# Mutational analysis of a minibinder against a Rhodococcus DUF1214 protein

The target was a DUF1214 domain-containing protein from Rhodococcus.

Target sequence: MKSTMSGLGQAYLGAYLDADGNWLDGGRAYTLHVPAGVPAKLFWSATVYDVDTRCLVDNEQGRGDRGSRDTDLVVGDDGSVDLYFGPTAPPSRESNWVQTIPDRHWFCYFRLYGPLEPYFDRSWKLGDITGL

Starting binder sequence: MREFEVDNFREFVELEKKLIKEAKKKGIKWLQIEPYGDEDFIDSDNPIDQPDGDAKVFIDFIDN

All complex structures and effects on binding were computed, not measured.

Step 1. I20W + D45V + I62L appeared neutral for predicted binding, and the starting design remained the parent sequence. In the binder's first helix, I20 had rested against target Y16 and W23, whereas the larger tryptophan lay along target G14 to L17. In the loops, L62 reached target R122 and V45 stayed peripheral.

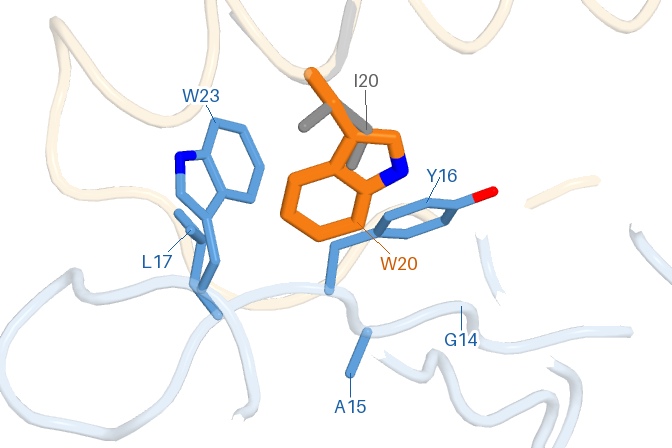
I20W near target G14 to L17 and W23, with the old side chain gray, the new one orange and target residues blue. In every panel, a dashed line is a polar contact in that particular model; the text counts only contacts that most of the models share.

Step 2. I20S + I33K + D45E was predicted to reduce affinity sharply and was discarded. No reliable complex emerged. In the parent sequence, I33 in the second strand paired its backbone with target Y12 and leaned on target Y109. A charge there, or a small polar residue at position 20, may have disrupted hydrophobic packing.

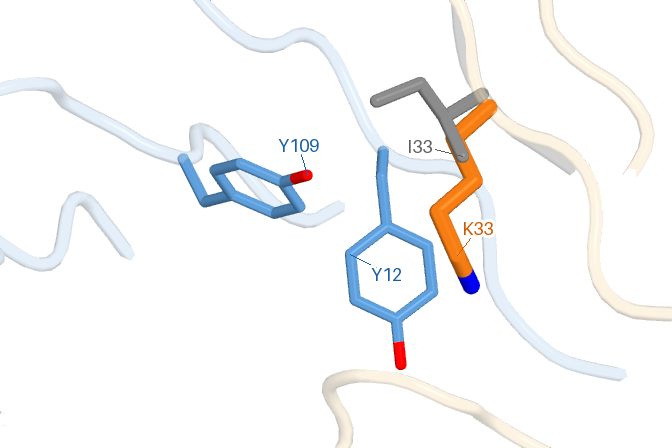
I33K with target Y12 and Y109.

Step 3. For I20V + Y36E, predicted binding improved, and this variant became the parent sequence. The smaller valine kept the hydrophobic contacts with target Y16 and W23. Y36, in the second strand, had no persistent target contact, and E36 only grazed target K2. These small differences did not explain the gain.

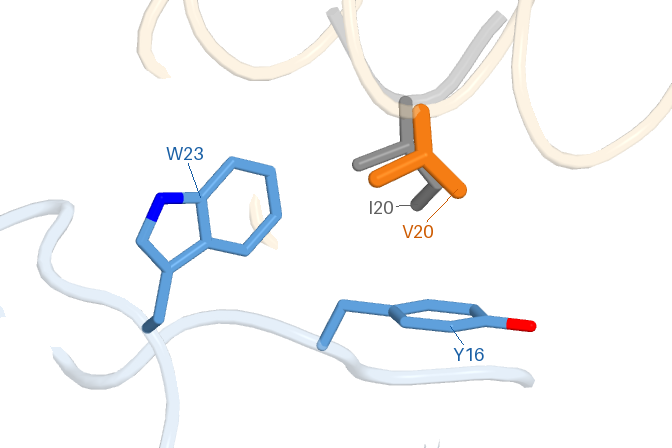
I20V with target Y16 and W23.

Step 4. In the E16D + I28L + W30R variant, predicted recognition was far poorer, with no dependable binding mode, and it was rejected. W30, in the second strand, had nestled among target L13, G14, A15, L32, F110, L126 and I129 and hydrogen-bonded to the target G127 backbone. Arginine in this greasy pocket was the likeliest cause. However, shortening E16 also endangered its bonds to target Y16, R54 and Y109. I28 had been marginal to the interface.

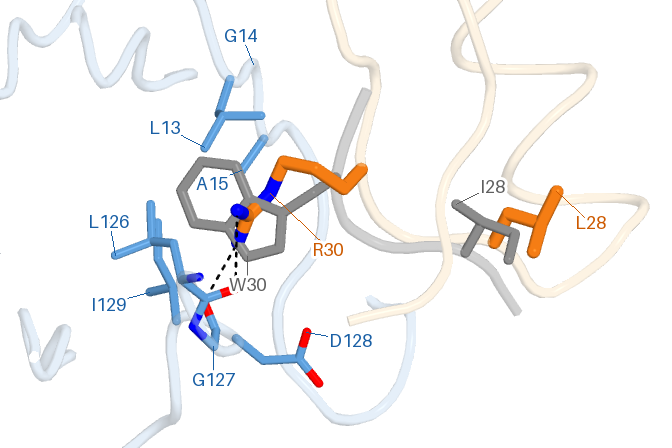
W30R and I28L with target L13 to A15 and L126 to I129.

Step 5. The F12L + K24H variant was modelled as a weaker binder than the parent sequence and was dropped. Both positions lay in the first helix, with residue 12 only brushing the target. K24 had lain across target L17 and W23 and hydrogen-bonded to the target G21 backbone. The shorter histidine lost that bond and the W23 contact. The salt bridge from binder E16 to target R54 also disappeared, so the effect may have extended along the helix.

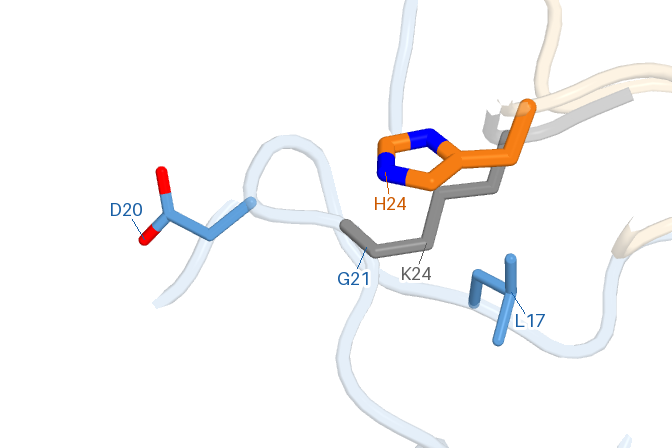
K24H with target L17, D20 and G21, the old binder superposed on the new pose.

Step 6. With K24E + E36D + F58I, the binder ended up much weaker in the prediction, and the parent sequence was kept. E24 hydrogen-bonded to target W23 but could not donate a bond to the target G21 backbone as lysine had. In the third strand, I58 lost the packing of F58 against target M1 and K2, while D36 made no lasting contact. Either loss could have contributed.

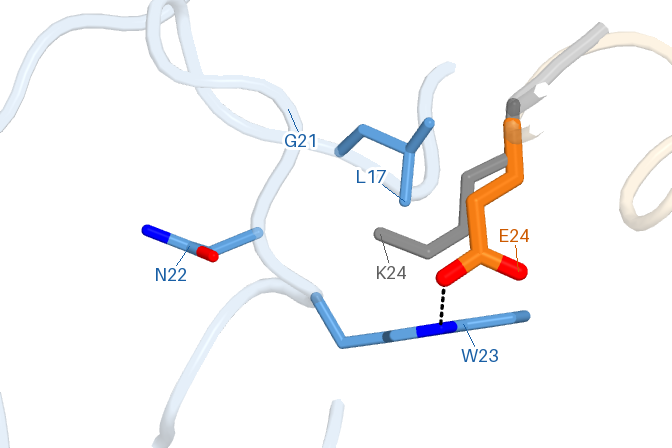
K24E with target L17, G21, N22 and W23.

Step 7. D7S + D43P appeared to leave predicted binding unchanged and was not retained. Loop position 7 stayed clear of the target. In another loop, D43 had formed a salt bridge with target R111, whereas proline sat against target Y49, F107 and Y109. Aromatic packing may have compensated for the lost ion pair.

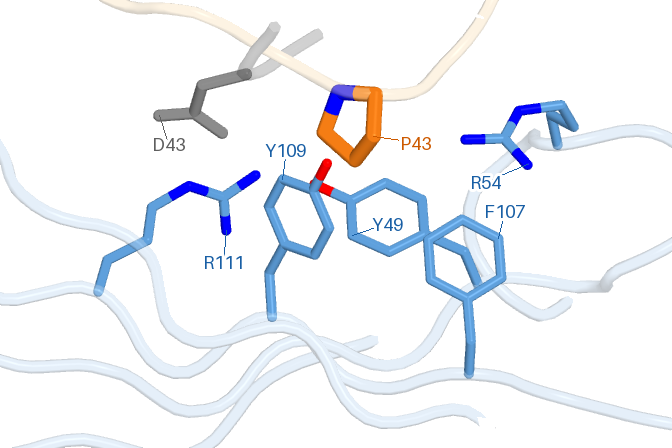
D43P with target Y49, R54, F107, Y109 and R111, the old binder superposed on the new pose.

Step 8. K24R + E34I was predicted to preserve affinity, and the parent sequence stood. Arginine, another long, positive hydrogen-bond donor, reproduced the contacts of K24. In the second strand, I34 exchanged the glutamate's hydrogen bond to target Y119 for packing on target A11, suggesting that this bond was dispensable.

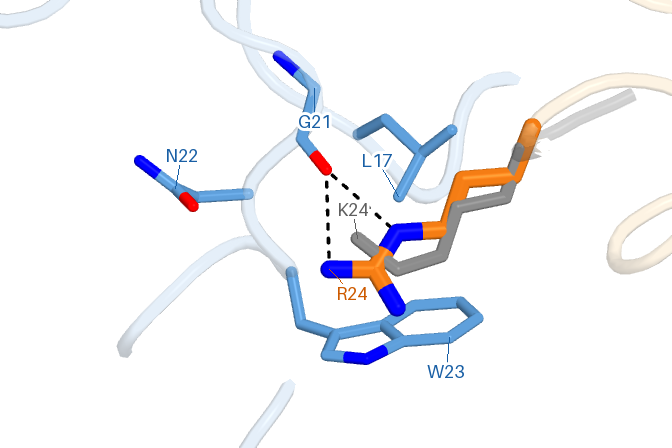
K24R with target L17, G21, N22 and W23.

Step 9. For E16K + I42E + D43W, predicted binding deteriorated greatly, and the variant was discarded. In the first helix, K16 kept a hydrogen bond to target Y109 but lost target Y16 and replaced the partner of target R54 with a like charge. The loop residues E42 and W43 lost their hold on target Y12 and R111. Unlike in step 7, no new packing made up for the salt bridge at position 43.

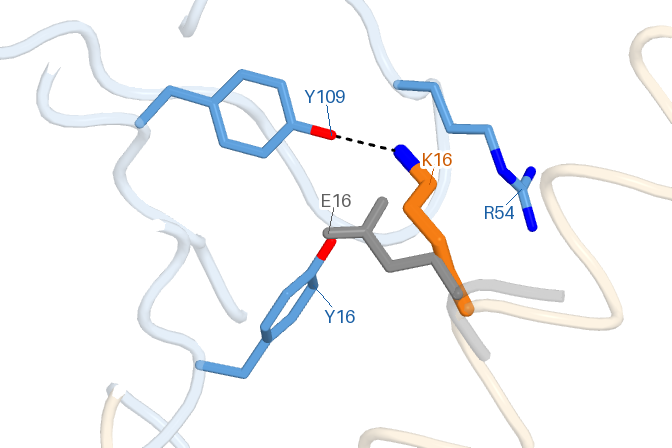
E16K with target Y16, R54 and Y109.

Step 10. In the K21L + E34F + D45R variant, predicted recognition was better, and it became the parent sequence. K21, in the first helix, had made no regular target contact, but leucine reached target W23. F34 gave up the hydrogen bond to target Y119 and settled against target Q10, A11 and F120. R45 touched target L56, as D45 had. The added hydrophobic contacts plausibly accounted for the gain, although no mutation was tested alone.

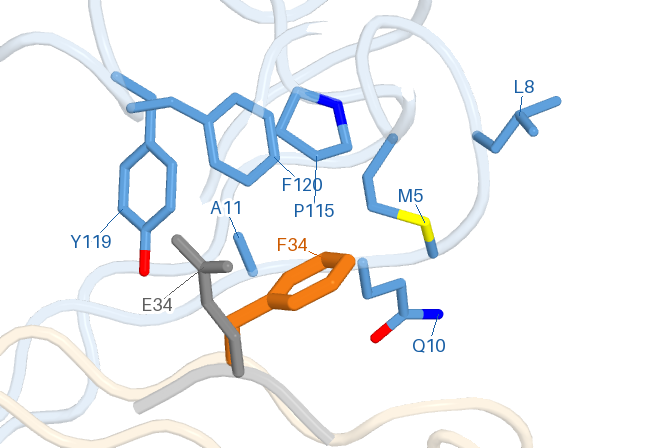
E34F with target M5, L8, Q10, A11, P115, Y119 and F120.

Step 11. The V13L + Q32K variant was modelled as a far weaker binder and was rejected. In the first helix, L13 touched target R54 as valine had. In the second strand, Q32 had hydrogen-bonded to target R122 and the target Y119 backbone. Lysine lost both bonds and placed a positive charge beside R122, making repulsion a likely contributor.

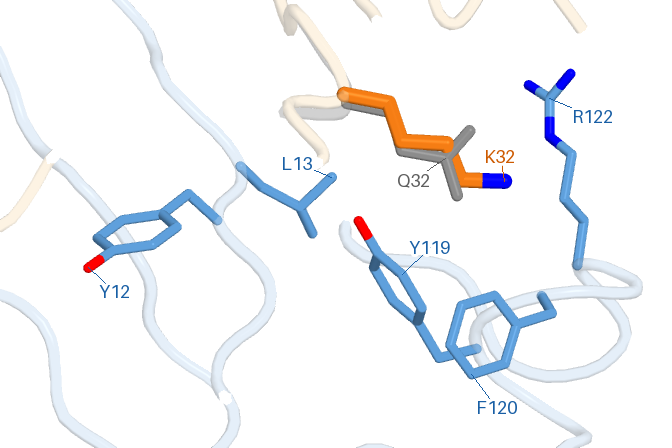
Q32K with target Y12, L13, Y119, F120 and R122.

Step 12. With V13P + I33V + E39R, the binder ended up with much lower predicted affinity, and the parent sequence was kept. P13 still met target R54, but proline tends to distort a helix. V33 retained its backbone pairing with target Y12 yet lost target Y109 and Y119. In the loop, R39 lost the glutamate's bonds to target Q10 and Y12.

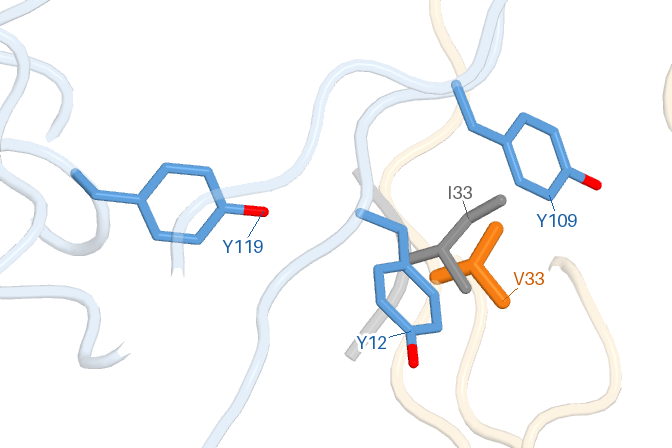
I33V with target Y12, Y109 and Y119.

Step 13. K29L + D43A appeared to compromise predicted binding severely and was dropped. K29, in the loop before the second strand, had formed a salt bridge with target D128 and a hydrogen bond to the target A19 backbone. Leucine offered only packing. A43 likewise traded bonds to target Y49 and R111 for nonpolar contact. Since position 43 had tolerated losing its charge in step 7, K29L was the stronger suspect.

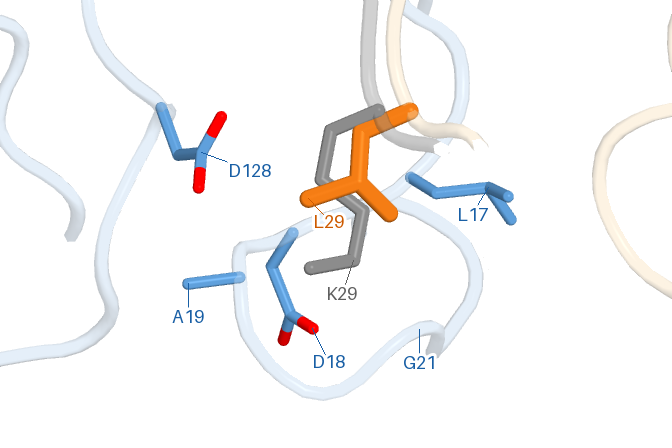
K29L with target L17, D18, A19, G21 and D128.

Step 14. K29R + F34Y + E39R was predicted to maintain affinity and was not carried forward. R29 kept the salt bridge with target D128, though not the bond to target A19. Y34 retained the phenylalanine's packing and added hydrogen bonds to the backbone of target M5 and L8. R39 again made little contact, and its tolerance here pointed to V13P or I33V as the larger problem in step 12.

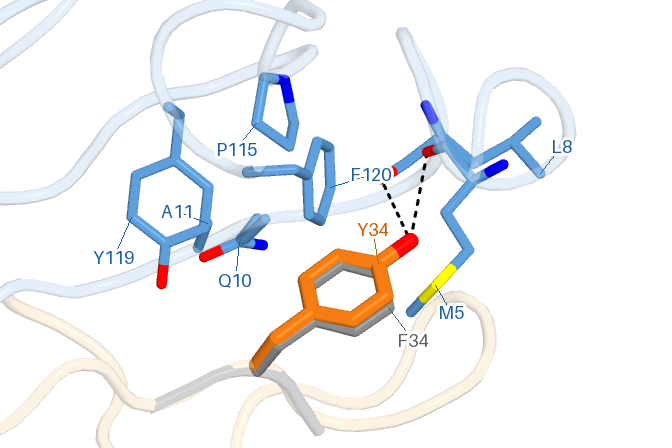
F34Y with target M5, L8, Q10, A11, P115, Y119 and F120.

Step 15. For E16I + F34L + R45Q, predicted binding persisted about unchanged, and the parent sequence stood. I16 rested on target Y16 without any of the glutamate's polar bonds, so these were apparently not essential. L34 still reached target A11 and F120, and Q45 still met target L56.

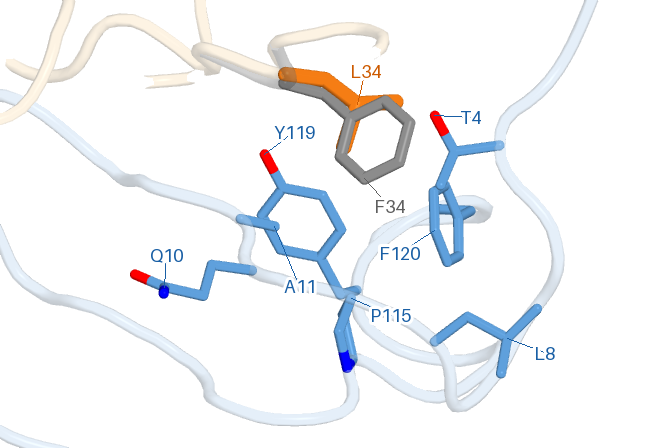
F34L with target T4, L8, Q10, A11, P115, Y119 and F120.

Step 16. In the K29Y + R45Y variant, predicted recognition was poorer, and it was rejected. Y29 spread over target L17 to A19, G21 and D128 but lost the lysine's salt bridge and hydrogen bond. Y45 moved from target L56 to target Y49, R54 and Y109. The broader contact seemingly could not replace the charge pairing at position 29.

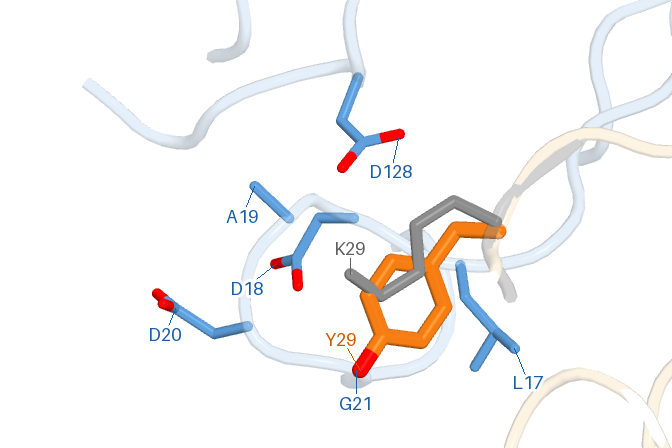
K29Y with target L17 to G21 and D128.

Step 17. The F9Y + P35I variant was modelled as the stronger binder and became the parent sequence. In the first helix, F9 had only skimmed target R54, whereas tyrosine hydrogen-bonded to it. In the second strand, P35 had leaned on target Y12. Isoleucine, which has the backbone NH that proline lacks, paired with the target Q10 backbone, and binder G37 and E39 also gained backbone bonds to Q10. The longer strand pairing and the new tyrosine bond may both have helped.

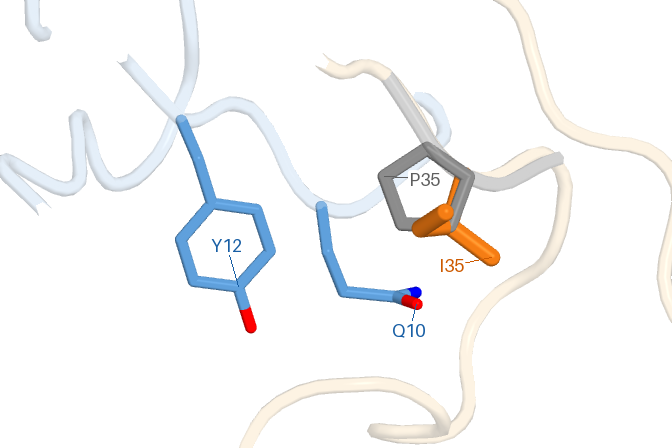
P35I with target Q10 and Y12.

Step 18. With F12Q + K29M + D40E, the binder ended up far weaker in the prediction, and the parent sequence was kept. M29 packed widely but, like leucine and tyrosine, lost the bonds to target D128 and A19. In the loop, E40 gave up the salt bridge of D40 with target R111 for a backbone bond to target Q10. Q12 remained marginal to the interface, though it may have disturbed the binder's own packing.

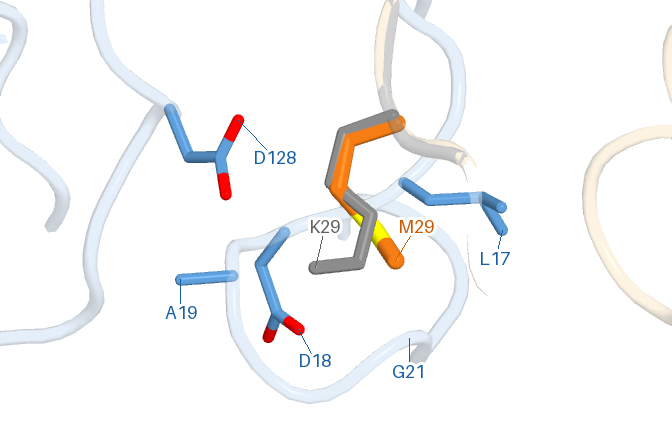
K29M with target L17, D18, A19, G21 and D128.

The best design came from step 17 and was predicted to bind far better than the start, with a confidently modelled interface. It carried F9Y + I20V + K21L + E34F + P35I + Y36E + D45R.

Final binder sequence: MREFEVDNYREFVELEKKLVLEAKKKGIKWLQIFIEGDEDFIDSRNPIDQPDGDAKVFIDFIDN

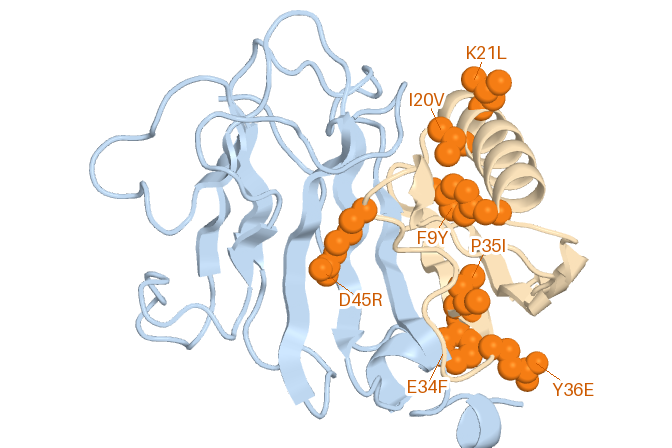
The final complex, with the target pale blue, the binder pale orange and side chains differing from the start as orange spheres.

The predictions favored a binder whose second strand paired with target Q10, Y12 and G14 through L31, I33 and I35, with no proline at position 35. Along that strand, they favored tryptophan at 30 for the hydrophobic pocket, glutamine at 32 beside target R122, isoleucine at 33, and an aromatic or leucine residue at 34 against target A11 and F120. On the helix, they favored hydrophobic residues at 20 and 21 near target W23, and tyrosine at 9 near target R54. Lysine or arginine suited position 24, facing the target G21 backbone, and position 29, facing target D128. Positions 39 and 45 accepted varied side chains.

The mutations to avoid, each seen only in combination, were those that removed the positive charge at 24 or 29, introduced one at 16, 30, 32 or 33, or replaced binder F12 or V13.